# Side-chain preferences of a minibinder against FliE

FliE of Rhizobium meliloti is a protein of the flagellar hook-basal body complex. The site considered here is a long, mostly helical surface on which hydrophobic side chains are interspersed with a few charged ones.

Target sequence: MIDAIQSVGAFSTIRETEGAGPAPSASLVMPGAGTAAPQAGSFAEVLGNMTTDAIRSMKSAEGTSLQAIRGEANTREVVDAVMSAEQSLQTAIAIRDKVVTAYLEIARMQI

The starting design is an 80-residue minibinder with two helices joined by a loop.

Starting sequence: SRRRRILRRIAAELRRMVRLFERFKDNLDDAQRELRRLPRDGESGEAIRRAVRRFDRIITRILDDMAAAIIDFKALAARL

Predicted structure:
Amino acid sequence: MIDAIQSVGAFSTIRETEGAGPAPSASLVMPGAGTAAPQAGSFAEVLGNMTTDAIRSMKSAEGTSLQAIRGEANTREVVDAVMSAEQSLQTAIAIRDKVVTAYLEIARMQI
Amino acid sequence: SRRRRILRRIAAELRRMVRLFERFKDNLDDAQRELRRLPRDGESGEAIRRAVRRFDRIITRILDDMAAAIIDFKALAARL
């Protein structure tokens, strides 16, 4: 879901009504005033949870691979761990992009 | 056996991925703390741009290492 472009992204406010709640967009007159705070709070929690889940998944996959070494267990689970790792990398890339965007938004306020 | 050797190498790659994600998380936590602090401290735009460049450099290296590990991971899994 790409909501930042001047075309369809210009109407991204329709998609954002769920996330923030009504107050952040209540005053379009002050576009810089409310941007940093909501983004920092819930943004940090979401990104942290996603990263922690990826770590837990990788640790579980490592354990599964070690169990497979001791027996014939679950080669399919090892292959699934490969797929999960690739998905986690894509998530990490997206997280990096969002953090860079947050830094640049603050820099545009010239603080 | 060959299969056991491949599985051992896969486990080693997964352990490396765990370490890489833990480093990623540490840098993410640091960045998020900084993002909350920078507006309050009145940092200049130049200081903020330096912070993002440092973050991007560190994170890009971690992501590149993850991508390389996944390539090795896929090659090992295909041999099972």

Every structure and every effect described here rests on computational prediction, not on measurement. Each step makes one or more substitutions in the incumbent, the best design so far, and compares the result with it.

## The first helix and its neighbours

The first step puts methionine in place of Leu35, which lies late in the binder's first helix against the target's Ala102, Tyr103 and Ile106. Of the two designs, the incumbent is predicted to be the better binder, though with some doubt. Met35 retains only the contact with Tyr103, suggesting that a flexible, unbranched chain fills this patch less well. Leucine stays.

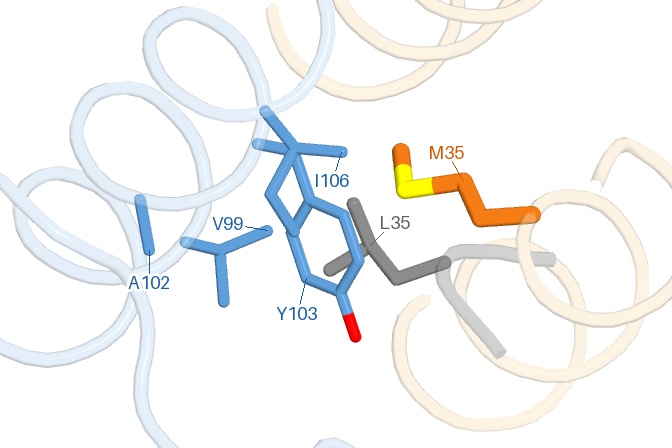
Methionine in place of Leu35, with the old side chain gray, the new one orange and the target's Val99, Ala102, Tyr103 and Ile106 blue. Each close-up shows one of several predicted models, with close polar atoms joined by dashes; the text counts only contacts that most of the models share.

The next step combines leucine in place of Ala11, alanine in place of Lys25 and arginine in place of Glu34. On the target, Ala11 touches Leu66, Lys25 rests on Thr51 and Ile55, and Glu34 both lies against Tyr103 and hydrogen-bonds to it. Set against the incumbent, the variant is a weaker predicted binder and is dropped. Leu11 adds contacts with the target's Ser65 and Ile69, but Ala25 scarcely reaches its former partners and Arg34 finds no lasting one. Those losses may be responsible, as may the bulk at position 11, since the effects are not separated.

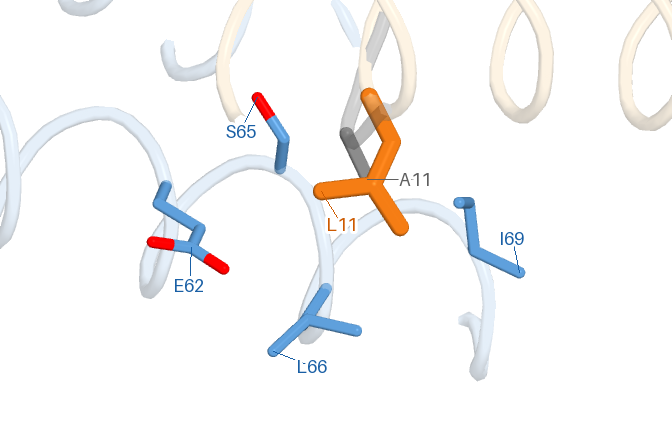
Leucine in place of Ala11, beside the target's Glu62, Ser65, Leu66 and Ile69.

Another combination has isoleucine in place of Val18, valine in place of Ala31 and, on the second helix, glutamine in place of Ile70. Val18 meets the target's Met58 and Lys59, Ala31 its Tyr103, and Ile70 its Ala85, Glu86 and Leu89. Predicted binding moves downward, and the incumbent stands. Ile18 and Val31 keep the same partners, while Gln70 trades nonpolar packing for a hydrogen bond to Glu86. The binder also shifts, losing contacts with the target's Val78, Ser88 and Ala92. Larger side chains may disturb its seating, but no single substitution can be blamed.

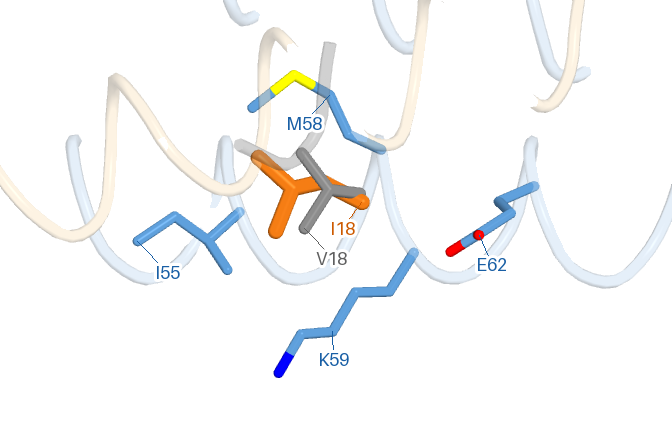
Isoleucine in place of Val18, with the target's Ile55, Met58, Lys59 and Glu62.

Alanine in place of Arg8 shortens a binder side chain that only grazes the target's Ile69. This appears to have no effect on computed binding and is not retained. Ala8 is just as marginal to the interface, so the arginine's length and charge seem to contribute little.

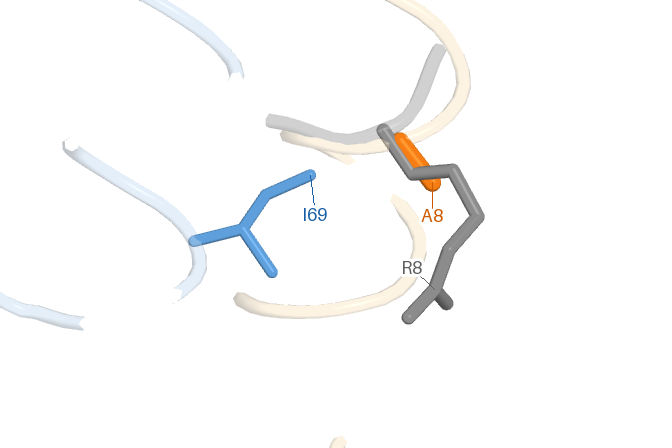
Alanine in place of Arg8, near the target's Ile69.

## Around the connecting loop

Isoleucine in place of Leu38 alters a binder loop residue that leans on the target's Tyr103. The predicted verdict is that binding holds steady, leaving the incumbent in place. Ile38 has no persistent target contact, while the binder's Asp41 backbone and Ser44 gain hydrogen bonds to the target's Gln110. Either the lost contact is dispensable or these bonds offset it.

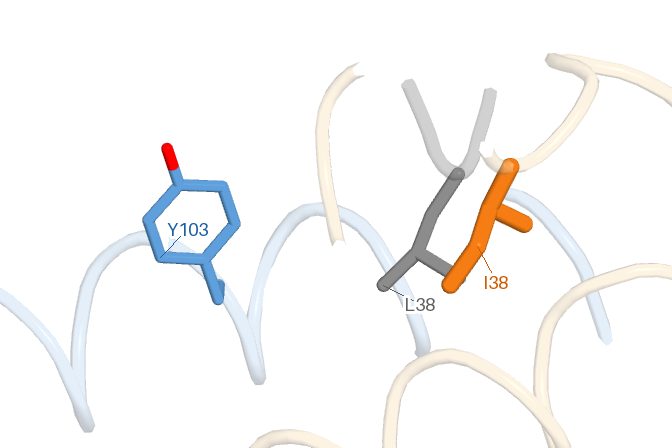
Isoleucine in place of Leu38, shown with the target's Tyr103.

Early in the second helix, leucine in place of Gly45 adds a side chain where the binder just brushes the target's Ala107 and Gln110. Binding is expected to persist essentially unchanged, and glycine remains. Leu45 settles against the target's Ala107 and Ile111, but several first-helix contacts disappear. Extra packing at the very end of the target chain seems to bring no net benefit.

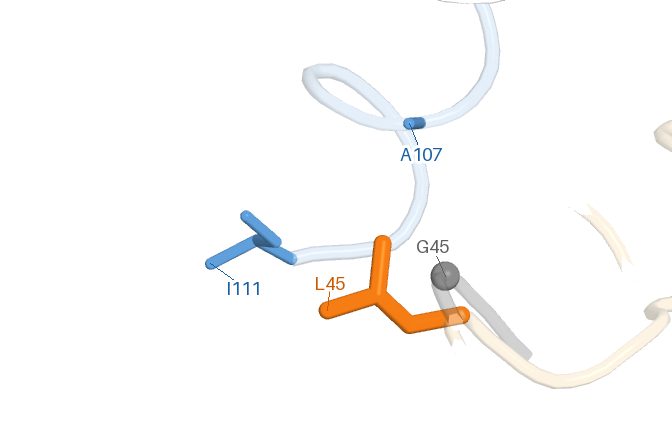
Leucine in place of Gly45 near the target's Ala107 and Ile111, with the old binder overlaid on the new pose.

Serine in place of Leu38 returns to the loop residue that rests on the target's Tyr103. Between this variant and the incumbent, the prediction favors the incumbent by a wide margin. Ser38 makes no stable target contact, and the salt bridge from the binder's Glu22 to the target's Lys59 is lost. Because isoleucine also gives up Tyr103 without penalty, that contact alone cannot explain the result. A sizeable hydrophobic residue may instead be needed to hold the loop in shape.

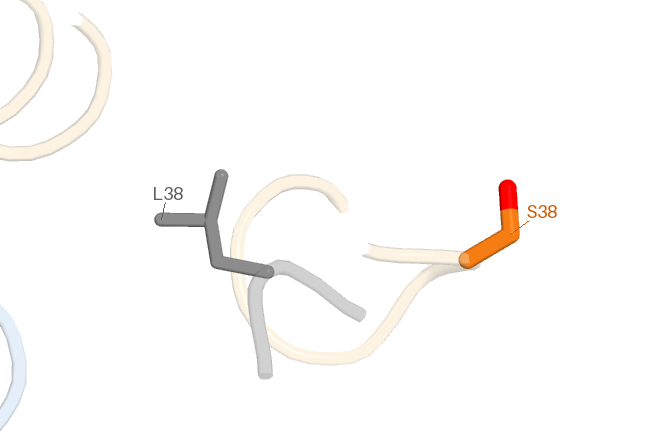
Serine in place of Leu38, with the old binder superimposed on the new pose.

## Along the target's helices

The following step brings histidine in place of Arg3 and tryptophan in place of both Val18 and Leu63. Arg3 hydrogen-bonds to the target's Thr75, Val18 touches its Met58 and Lys59, and Leu63 sits among its Ala92, Ile93 and Arg96. Compared with the incumbent, the variant is modelled as a far weaker binder and is discarded. His3 preserves the hydrogen bond, and Trp18 adds packing on the target's Ile55 and a hydrogen bond to its Glu62, but Trp63 holds only Ile93. The binder shifts as a whole, plausibly because one or both large rings fit poorly between the helices.

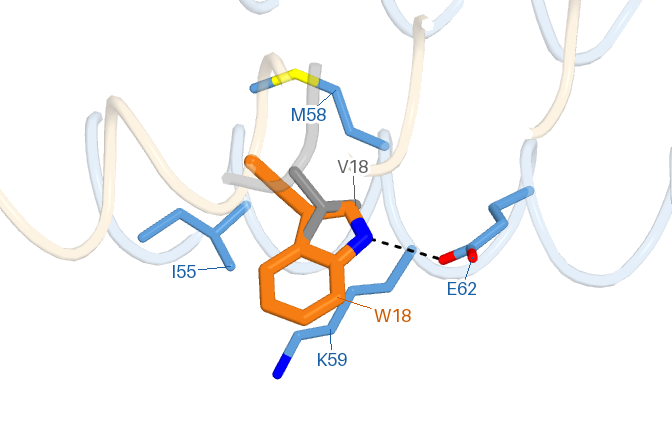
Tryptophan in place of Val18, with the target's Ile55, Met58, Lys59 and Glu62.

Phenylalanine in place of Gln32 changes a first-helix residue whose only target partner is Ala44. The direction of predicted binding is upward, and this variant becomes the incumbent. Phe32 keeps Ala44 and also reaches the target's Leu47 and Val99. All three are nonpolar, so an aromatic ring probably suits them better than a polar amide does.

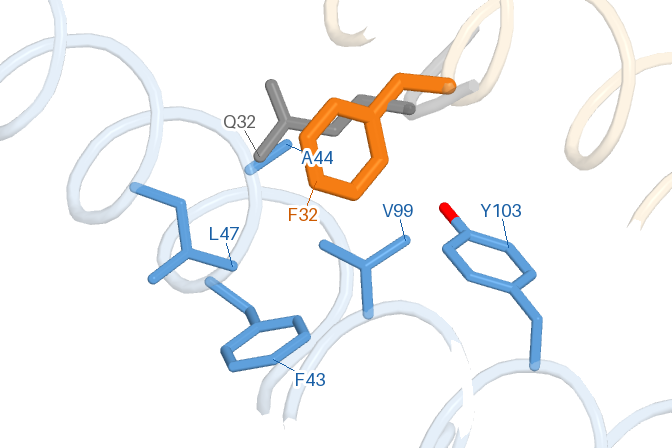
Phenylalanine in place of Gln32, among the target's Phe43, Ala44, Leu47, Val99 and Tyr103.

Next comes phenylalanine in place of Leu35, which in the new incumbent touches only the target's Tyr103. The substitution appears to leave computed binding as it is and is not carried forward from this step. Phe35 likewise touches only Tyr103, so the ring seems merely to do the leucine's job.

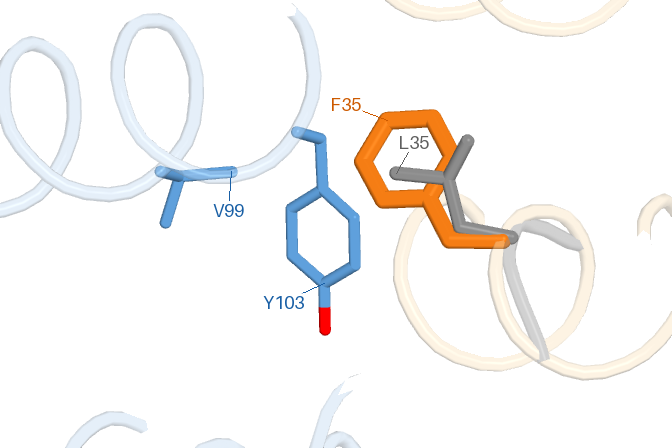
Phenylalanine in place of Leu35 near the target's Val99 and Tyr103, with the old binder overlaid on the new pose.

Lysine in place of Ala11 puts a long, charged side chain where a methyl group meets the target's Leu66. The computed verdict is worsened binding, so alanine stays. Lys11 keeps Leu66 and forms a salt bridge with the target's Glu62, yet the binder's Arg15 no longer packs against that glutamate and its Ile10 leaves the target's Val78. Together with the earlier variant containing Leu11, this suggests that a small residue here lets its neighbours seat properly.

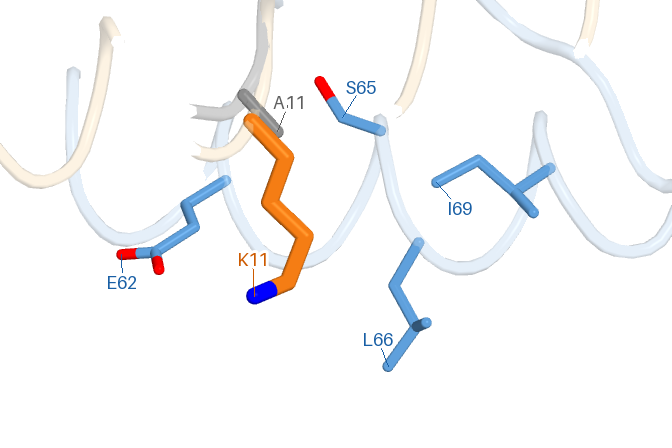
Lysine in place of Ala11, beside the target's Glu62, Ser65, Leu66 and Ile69.

## The target surface from Ala85 to Ile106

On the binder's second helix, one step places methionine in place of Asp56, glutamine in place of Ile59 and alanine in place of Leu63. All three original residues meet the target's Arg96, Asp56 through a salt bridge. Asp56 also touches the target's Val100, and Leu63 its Ala92 and Ile93. Binding is expected to deteriorate sharply, and the variant is set aside. Met56 and Gln59 still touch Arg96, but the charge pairing is gone, and Ala63 hardly reaches the target. Losing the salt bridge and the leucine's packing is a likely cause, although their shares are unknown.

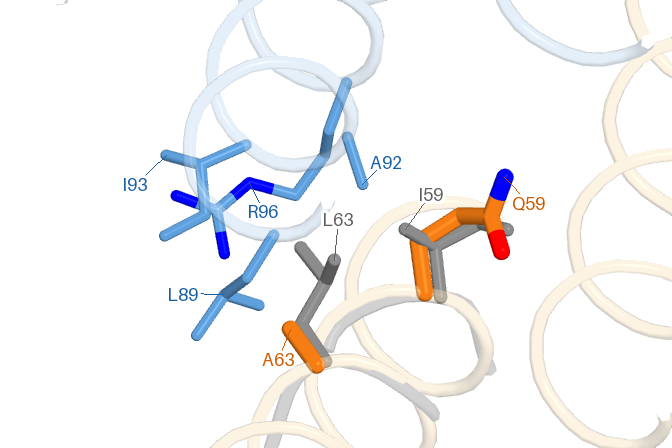
Alanine in place of Leu63 and glutamine in place of Ile59, with the target's Leu89, Ala92, Ile93 and Arg96.

A further step combines phenylalanine in place of both Ala31 and Leu35 with threonine in place of Ala67. In the incumbent, Ala31 has no consistent target partner, Leu35 rests on the target's Tyr103, and Ala67 skims its Leu89. Of the two designs, the variant is the better predicted binder and becomes the incumbent. Phe31 lies against the target's Val99 and Tyr103, and Phe35 against its Tyr103 and Ile106, while Thr67 remains peripheral and Phe32 releases the target's Leu47. Aromatic packing around Tyr103 is a plausible explanation. Phe35 alone is neutral, so the gain seems to require at least one of its companions.

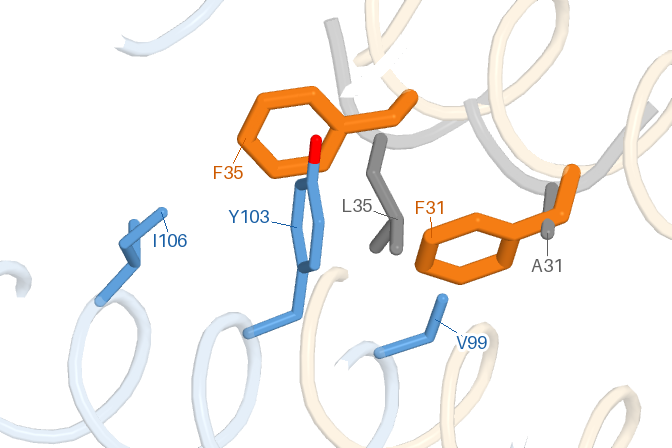
Phenylalanine in place of Leu35 and of Ala31, with the target's Val99, Tyr103 and Ile106.

Serine in place of Ile70 puts a small polar group where the binder now touches the target's Ala85 and Glu86. Set against the incumbent, this variant is a stronger predicted binder and replaces it. Ser70 hydrogen-bonds to Glu86, and elsewhere the binder's Phe55 regains the target's Val100. A hydroxyl is probably a better neighbour for a carboxylate than a hydrocarbon is. Gln70 bonds to the same glutamate in a variant that fares worse, so either small size also matters or the accompanying substitutions there mask a benefit.

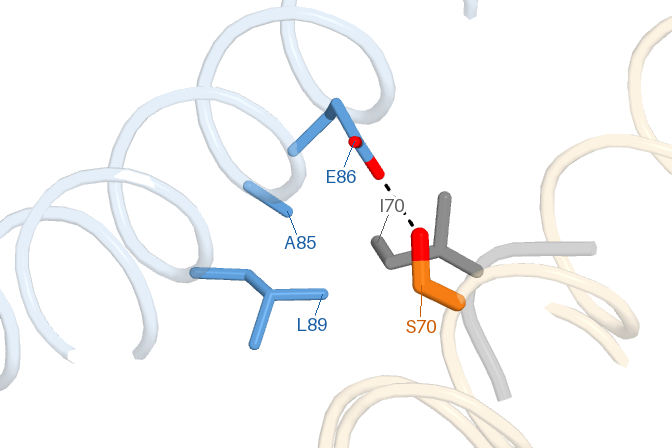
Serine in place of Ile70, near the target's Ala85, Glu86 and Leu89.

## The interface as a whole

The best design of the series carries Phe31, Phe32, Phe35, Thr67 and Ser70, and its predicted binding is far better than that of the start.

Final sequence: SRRRRILRRIAAELRRMVRLFERFKDNLDDFFREFRRLPRDGESGEAIRRAVRRFDRIITRILDDMTAASIDFKALAARL

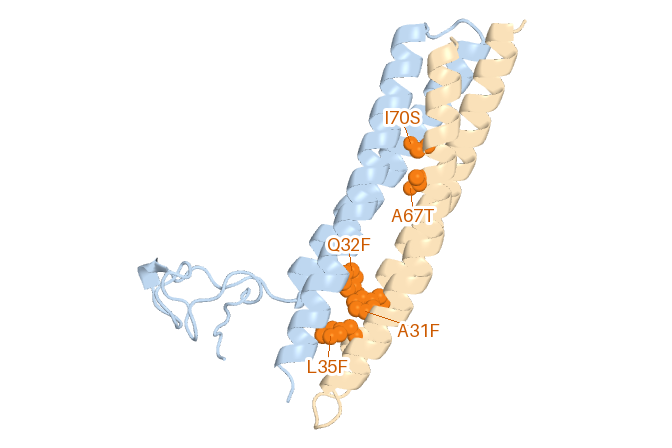
The final complex, with the target pale blue, the binder pale orange and the side chains that differ from the start as orange spheres.

The predictions favor a long hydrophobic face, in which binder residues Leu7, Leu14, Phe21, Phe24 and Leu28 lead to phenylalanines at 31, 32 and 35 around the target's Tyr103. Of these rings, only Phe32 shows a benefit on its own. On the second helix they favor serine at 70 opposite the target's Glu86, which also pairs with the binder's Lys74, and keeping acidic Asp56 and aliphatic Ile59 and Leu63 together around the target's Arg96.

They also favor a small residue at binder position 11 and a branched hydrophobic one at 38. They argue against lysine at 11, serine at 38, probably methionine at 35 and, on evidence from combined substitutions only, tryptophans at 18 and 63. Throughout, a new local contact is no assurance of better predicted binding when contacts elsewhere along the helices are given up.